# Building a minibinder for CTP:molybdopterin cytidylyltransferase

The target is CTP:molybdopterin cytidylyltransferase from Euzebya.

Target sequence: MSAPGIRDVAGVVLAAGAGRRMGGPKALVELGGTPLVVMATRALVEGGCAPVGVVTGSAGDRVAGVLVNDAVGRGATIVPNDRWEEGQATSVAVGLSWAAGRGVGGVLLHLVDLPGVGPAAVARLLRAREEAHPGVQAWVATYGGHPRNPVLLAADAFEDVMAGLAGDRGARGWLDTHPEVVQHVACDDVAVPDDLDTPDDLDTWTRSTHEEIRR

Starting binder sequence: MDEEELERRKRRKHKLAAFKKYAKSLIEQAEKLKEALKKHGLSEEELREIYEKIVDDFKGMLDYYIPGDDDPEYKREKLRKFAEIFGVELED

This is the structural model for those sequences.
């Protein structure tokens, strides 16, 4: 397989957290029998990202296991972060470092707690980048006009975003201070933005999925 | 030297220092990651393909953060150490 290039957008799943409000690593929580990290990874791969990396931390051995046992997830690279306890900023930094080393034109940052964001939303963000005016450096999914996740960053923004992470702001900090290079991408018709943080959230998602099947 | 160039040099220095800490961490985690991957029923060929990808990714990061002929001995030594853990032969 040829090496990635500037036309490619890497996918990064941030999967390192302990999931304290969920009572365990959210990456391993299952919805409809599928671990959330597998769902997020499939969304990136099937939506068109290449290559795809998964940043692991808490329970990283088990996260690696569920990925390699999934036909799509096996193609993703495990990117371990042993500093995950220092905060999500270290995981974003690790993911950007990995993506930068791949020589790609951009990176799409995805989270495990967004099960309603699938391949269609990913593909839309990728299309928006392909069609963007020069000078756009970030594409942010919006829902009801509100900027949320996932976020696609152009490679020429990686350095500045990483510098802002050291300032305790994460990618949102950079996005908020650079609105002139950010394009909003409406995803209302292809995604549901609700996150999954707690057992109550999991119950809500389970009921919604069950109701859709019965319809 | 203007203010922008001085700031760029400071950022490169911090970026390189942060990367070197991460590279050390990846090497320290490598044996554990290798053993974790072996636990999941993959064939030797499947494992080798995964190991080769992991090592190639590390090489890409080394080349990005230490471009060209900047410190080639460091790049060569770290890559050799990492690849040896995974049993991956390096190609020039």
């Amino acid at each position: 397989m040829s090496a990635p290039g500037i036309r490619d957008v890497a996918g990064v799943v941030l999967a390192a957290g302990a999931g304290r409000r969920m009572g365990g690593p959210k990456a391993l929580v299952e919805l409809g029998g599928t671990p959330l990290v597998v769902m997020a990874t499939r969304a990136l791969v099937e939506g068109g990202c290449a290559p795809v990396g998964v940043v692991t931390g808490s329970a990283g051995d088990r996260v690696a296991g569920v990925l390699v046992n999934d036909a799509v997830g096996r193609g993703a690279t495990i990117v371990p972060n042993d500093r995950w306890e220092e905060g999500q900023a270290t995981s974003v930094a690790v993911g950007l470092s990995w993506a930068a080393g791949r020589g790609v034109g951009g990176v799409l940052l995805h989270l495990v707690d967004l099960p309603g964001v699938g391949p269609a939303a990913v593909a839309r963000l990728l299309r928006a980048r392909e069609e963007a005016h020069p000078g756009v450096q970030a594409w942010v999914a919006t829902y009801g006009g509100h900027p949320r996740n996932p976020v696609l960053l152009a490679a020429d923004a990686f350095e500045d975003v990483m510098a802002g992470l050291a300032g305790d702001r994460g990618a949102r900090g950079w996005l908020d201070t650079h609105p002139e290079v950010v394009q909003h991408v409406a995803c209302d018709d292809v995604a549901v933005p609700d996150d999954l943080d707690t057992p109550d959230d999991l119950d809500t998602w389970t009921r919604s999925t069950h109701e859709e099947i019965r319809r | 030297m203007d203010e922008e160039e001085l700031e760029r040099r400071k950022r490169r220095k911090h970026k390189l220092a942060a990367f070197k800490k991460y590279a050390k961490s990846l090497i320290e985690q490598a044996e554990k990651l290798k053993e974790a991957l072996k636990k999941h029923g993959l064939s030797e060929e499947e494992l080798r393909e995964i190991y080769e990808k992991i090592v190639d990714d590390f090489k890409g990061m080394l080349d990005y953060y230490i471009p060209g002929d900047d410190d080639p001995e460091y790049k060569r030594e770290k890559l050799r150490k990492f690849a040896e853990i995974f049993g991956v032969e390096l190609e020039d």

Every structure and binding outcome below is a computer prediction, not a laboratory measurement.

## Trial 1: L33F

L33 sits on the binder's first helix, where its greasy side chain packs against I78 and P80, two residues on the target's strands. The replacement keeps the position nonpolar but swaps a branched chain for a larger, flat aromatic ring.

Binding is predicted to become far worse with L33F, so the starting design remains the best design so far. The model no longer places F33 reliably against the target. A likely reason is size: the ring may be too bulky for a spot that leucine fills.

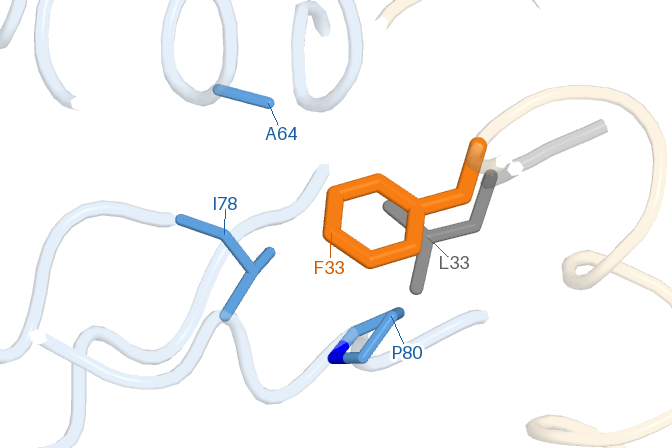
L33F beside target residues A64, I78 and P80, with the old side chain in gray, the new one orange and the target blue. These views use one predicted model apiece and draw its polar contacts as dashes; the description keeps to bonds found in a majority of the models.

## Trial 2: Q29D

Q29, also on the first helix, packs against the target's P80 and D82. The replacement trades a neutral polar side chain for a shorter one with a negative charge, close to a target residue that is itself acidic.

Against the starting design, Q29D is predicted to leave a better binder, and it is carried forward. The contacts don't explain why. D29 now sits near D82, and two like charges should repel. Elsewhere, the binder's D57 gains packing on T77 but loses it on R102, Y64 gains a hydrogen bond to E159, and L33 no longer packs on P80.

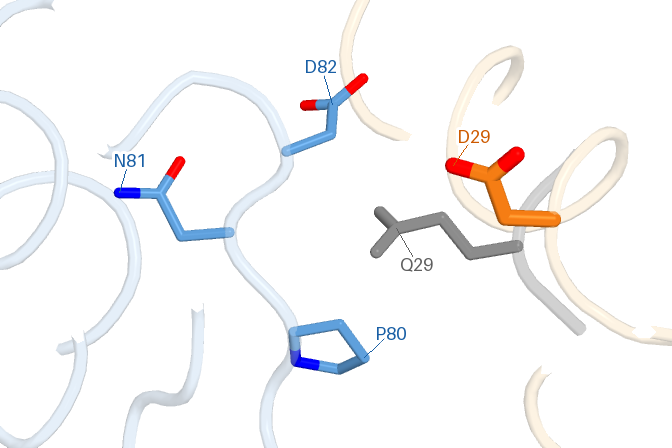
Q29D beside target residues P80, N81 and D82.

## Trial 3: H40N

H40 lies in the loop between the binder's two helices and packs on G65 and V68, both on a target helix. Asparagine is smaller, and it has no aromatic ring to lay against them.

Following H40N, the target is predicted to be bound far worse than by the best design so far, which stays as it was, with Q29D. N40 has no dependable position in the model. Lost packing surface is a plausible cause.

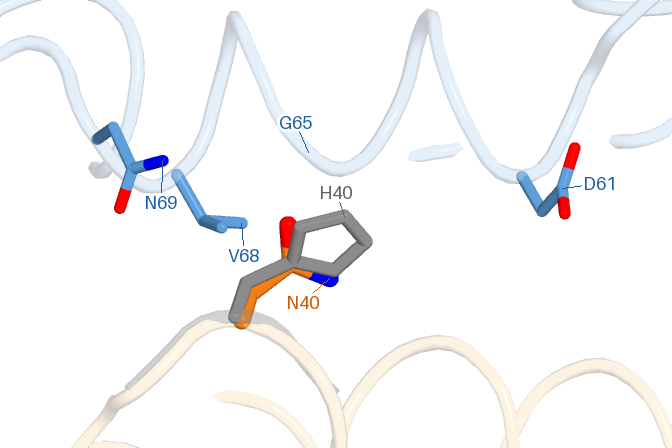
H40N laid onto the earlier design's pose, with target residues D61, G65, V68 and N69.

## Trial 4: D56H and Y65R

Two replacements on the second helix come together here. D56 forms a salt bridge with the target's R102, and its backbone hydrogen-bonds to the same residue. Y65 packs on S97 and hydrogen-bonds to it. D56H removes a negative charge, while Y65R exchanges an aromatic ring for a long, positively charged chain.

The pair is worth a look because it is predicted to impair binding severely, and neither replacement is kept. The model cannot settle either new side chain. Losing the acid that faces R102 probably hurts, but this trial can't divide the blame between the two positions.

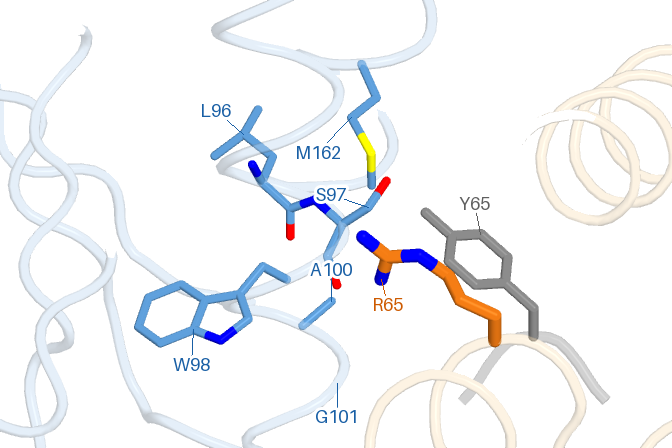
Y65R laid onto the earlier design's pose, with target residues L96, S97, W98, A100, G101 and M162.

## Trial 5: Y65F

The same tyrosine is now changed alone. In the best design so far, Y65 still packs on the target's S97 and hydrogen-bonds to it. Phenylalanine keeps the aromatic ring and drops the hydroxyl, so that hydrogen bond has to go.

If the binder is given Y65F, it will likely bind the target better, and the replacement joins Q29D in the best design so far. F65 still packs on S97. The binder's Y64 loses its hydrogen bond to E159 as well. The result suggests that the ring matters more here than the hydroxyl.

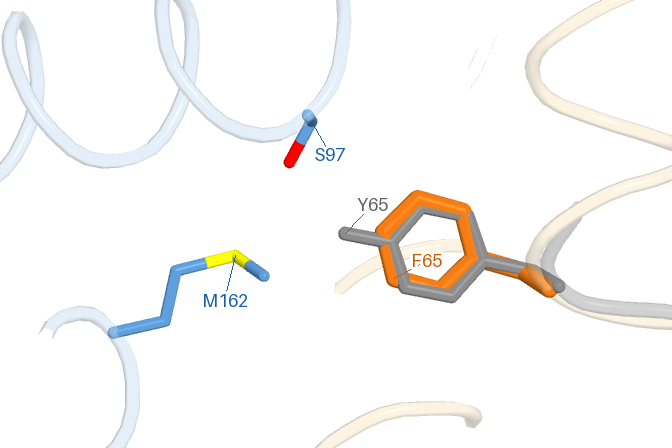
Y65F beside target residues S97 and M162.

## Trial 6: I54Q

I54, on the second helix, makes only slight contact with T77 on a target strand. Glutamine is polar, and it can form hydrogen bonds where isoleucine's side chain cannot.

The predicted consequence of I54Q is that binding holds at about the same level, so it is not carried forward. Q54 does gain a hydrogen bond to the backbone of I78, and the binder's K21 no longer sits close to the target's R83, a pairing of like charges. Neither change shows up as a predicted gain. One possibility is that the new bond only offsets the cost of burying a polar group.

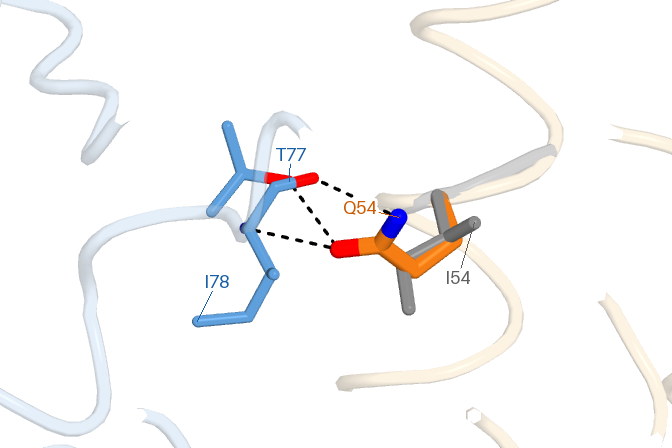
I54Q beside target residues T77 and I78.

## Trial 7: H40N and K53R

H40N returns, this time with a partner. H40 still packs on the target's G65 and V68. K53, on the second helix, packs on T77 and hydrogen-bonds to the backbone of G75. Arginine keeps the positive charge of K53 but has a bulkier end group.

Against the best design so far, the pair is predicted to leave a far poorer binder, and both replacements are dropped. Neither N40 nor R53 is placed with confidence. H40N has already done badly alone, so this trial says little about K53R by itself.

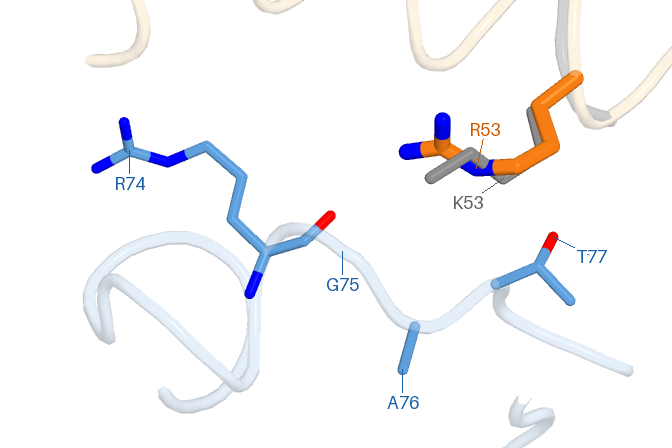
K53R laid onto the earlier design's pose, with target residues R74, G75, A76 and T77.

## Trial 8: L37V and M61I

L37, on the first helix, lightly touches the target's A64 and V68. M61, on the second, packs on S97 and W98. Both replacements stay nonpolar: L37V is slightly smaller, and M61I exchanges a long, flexible chain for a stiffer, branched one.

Following these two changes, the target is predicted to be bound far worse than by the best design so far, which is unchanged. Neither new side chain settles into a trustworthy position. The shape of M61 may matter as much as its greasiness, though L37V could equally be responsible.

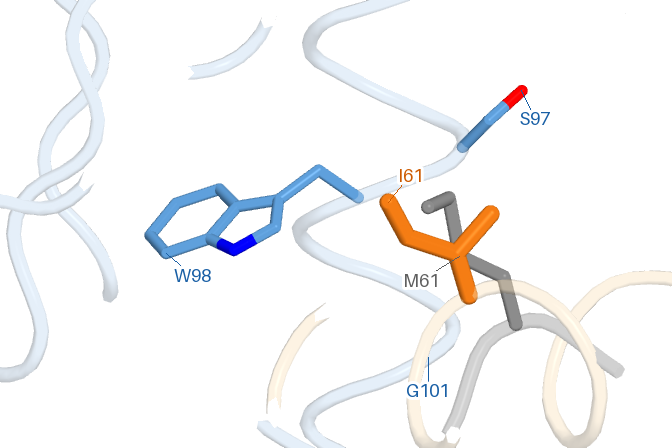
M61I laid onto the earlier design's pose, with target residues S97, W98 and G101.

## Trial 9: Y22T and K32E

Y22, on the first helix, packs on the target's V94 and hydrogen-bonds to the backbone of P80. K32, on the same helix, has no steady contact with the target. Y22T leaves a much smaller side chain with no ring, and K32E reverses a charge.

This pair is predicted to impair binding, plainly though not drastically, and it is not kept. T22 only grazes V94, and the hydrogen bond to P80 is gone. E32 still has no steady partner. Small gains appear nearby, with D29 packing on D82 and L33 on P80, while E28 comes close to the like-charged D82. The loss of tyrosine's contacts is the likelier cause, but the two replacements were not separated.

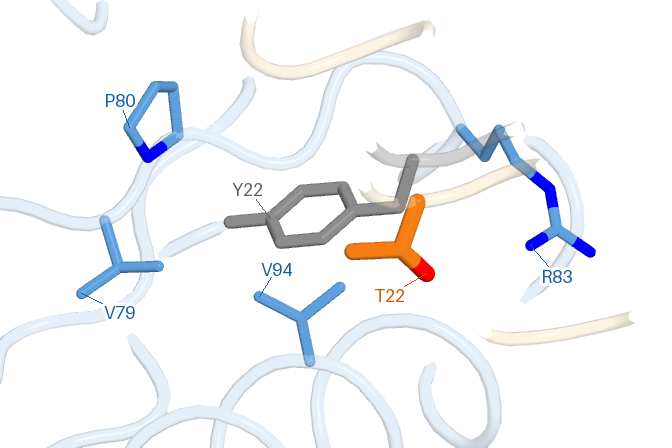
Y22T beside target residues V79, P80, R83 and V94.

## Trial 10: K53R

Here K53R is tried alone. K53 starts from the contacts described before: packing on the target's T77 and a hydrogen bond to the backbone of G75.

If the binder is given K53R, it will likely bind the target much worse, so lysine stays. R53 again has no reliable placement. Since the charge is the same, the bulk of arginine's end group is a reasonable suspect.

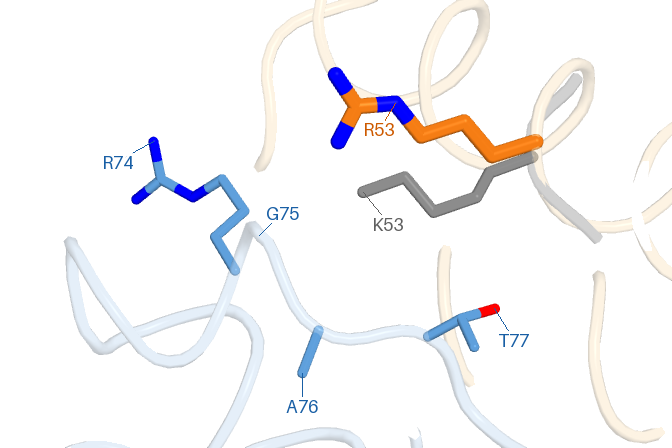
K53R, tried alone and laid onto the earlier design's pose, with target residues R74, G75, A76 and T77.

## Trial 11: R11K

R11, near the start of the first helix, makes only faint contact with the target's D160 and A163 in the best design so far. Lysine is also positively charged, with a slimmer end.

The predicted consequence of R11K is that binding stays about the same, and the replacement is not carried forward. K11 forms a salt bridge with D160, the binder's K15 gains packing on E159, and K21 moves out of R83's neighborhood. Either positive side chain seems to suit this acidic patch.

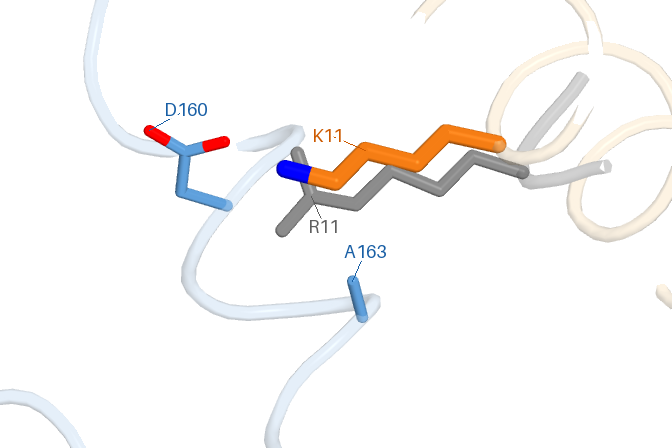
R11K beside target residues D160 and A163.

## Trial 12: S25R and M61T

S25, on the first helix, packs on the target's D82, and M61 on the second packs on S97 and W98. S25R introduces a large positive charge. M61T replaces a long, greasy side chain with a short, polar one.

Against the best design so far, the pair is predicted to leave a far poorer binder, and neither replacement is kept. R25 packs on R83 despite their like charges. T61 hydrogen-bonds to R102 but no longer packs on S97 or W98. Y22 also loses its hydrogen bond to P80, and D56 its backbone bond to R102. Charge repulsion and lost greasy packing could each contribute.

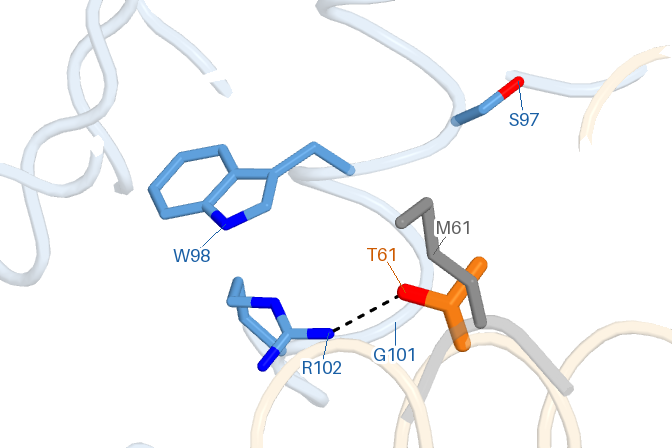
M61T beside target residues S97, W98, G101 and R102.

## Trial 13: H40N

H40N is now tested alone in a binder that carries both Q29D and Y65F. H40 still packs on the target's G65 and V68.

Following H40N, the target is predicted to be bound far worse than by the best design so far, and histidine is retained. As before, the model gives N40 no dependable position. The smaller side chain again seems unable to replace histidine's packing in this setting.

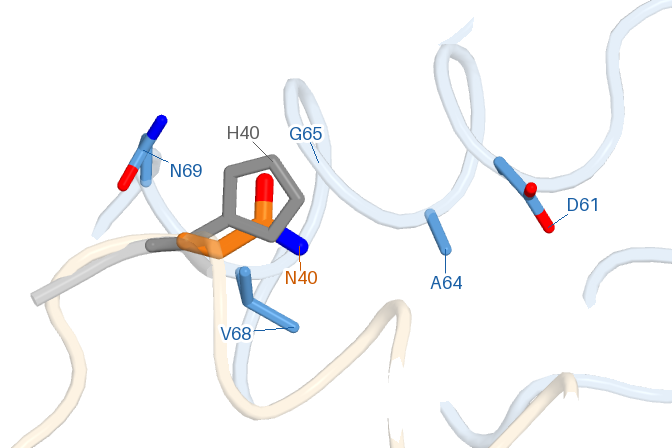
H40N laid onto the pose of the design with Q29D and Y65F, with target residues D61, A64, G65, V68 and N69.

## Trial 14: D57P

D57, on the second helix, is a busy residue. It hydrogen-bonds to the target's T77 and W98, packs on W98 and forms a salt bridge with R102. Proline has no charge, and it tends to disrupt helices.

D57P is worth a look because it is predicted to impair binding severely, and it is rejected. P57 finds no convincing position. Proline cannot form the salt bridge, and it may also disturb the helix that carries many of the neighboring contacts.

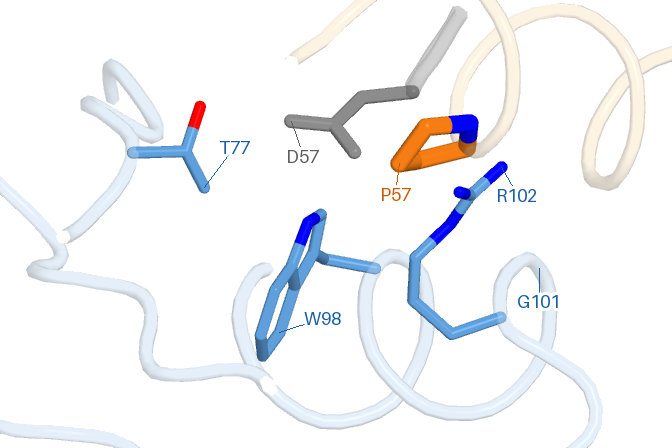
D57P laid onto the earlier design's pose, with target residues T77, W98, G101 and R102.

## Trial 15: E46D and G60D

E46, on the second helix, forms a salt bridge with the target's R74. G60, further along, lightly touches G101 and R102. E46D keeps the negative charge on a shorter side chain, while G60D adds a charged side chain where there was none.

If the binder is given both, it will likely bind the target much worse, so neither is carried forward. Neither aspartate is confidently placed. D46 may be too short to reach R74, or D60 may crowd its surroundings. The trial can't tell which.

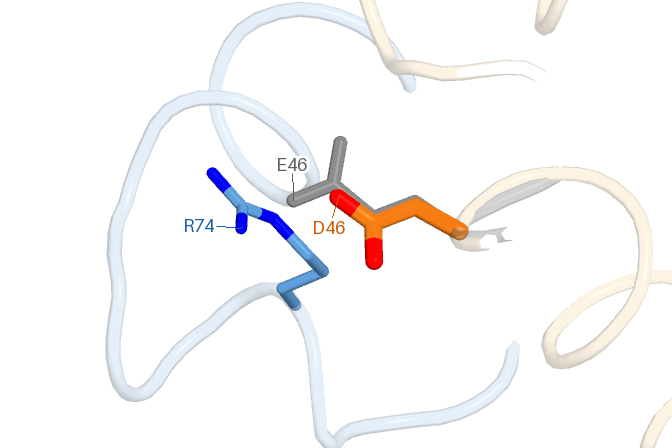
E46D laid onto the earlier design's pose, with target residue R74.

## Trial 16: K15L and H40N

K15, on the first helix, forms a salt bridge with the target's E159. K15L gives up that charge for a greasy side chain. It is paired with H40N, which again removes the ring that packs on G65 and V68.

The predicted consequence of the pair is that binding improves, and both replacements are carried forward. L15 packs on E159 and M162, while N40 now has a confident position against V68. K21 is no longer close to R83. H40N alone did far worse in this same background, so K15L appears to make the difference when N40 is present, perhaps through greasy contact with M162. K15L was never tried alone.

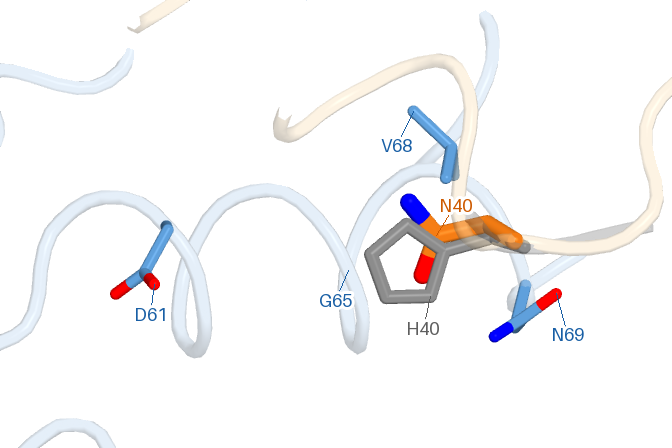
H40N, made together with K15L, beside target residues D61, G65, V68 and N69.

## The final design

The overall best is the design from trial 16. It differs from the start by K15L, Q29D, H40N and Y65F, and is predicted to bind far better than the starting design.

Final binder sequence: MDEEELERRKRRKHLLAAFKKYAKSLIEDAEKLKEALKKNGLSEEELREIYEKIVDDFKGMLDYFIPGDDDPEYKREKLRKFAEIFGVELED

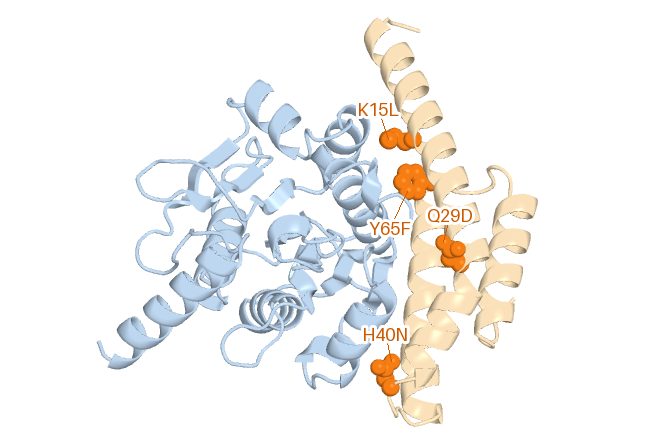
The whole final complex, with the target in pale blue, the binder in pale orange and the side chains that differ from the start as orange spheres.

## What this target wants from a binder

The predictions favor two helices that combine greasy packing with well-placed charges. On the first helix, position 33 favors leucine over phenylalanine. Position 15 accepts leucine, which packs near M162, at least alongside N40. Position 11 appears content with either arginine or lysine opposite D160. Tyrosine at 22 looks valuable for its contacts with V94 and P80, although its only replacement came with another change. Aspartate at 29 is favored over glutamine, for reasons the contacts leave open.

On the second helix, position 65 favors a phenylalanine ring against S97 and M162. Methionine at 61 packs on S97 and W98, and both designs that replaced it fared badly, each with a second change. Lysine at 53 is favored over arginine. An acid at 57 serves T77, W98 and R102, and proline there is best avoided. Keeping acids at 56, facing R102, and at 46, near R74, is sensible but less certain, since neither was tested alone.

Position 40 carries the broadest lesson. Asparagine there is predicted to fail alone, yet it belongs to the best design once leucine sits at 15. A replacement's value depends on the rest of the binder, so a poor result in one background need not hold in another.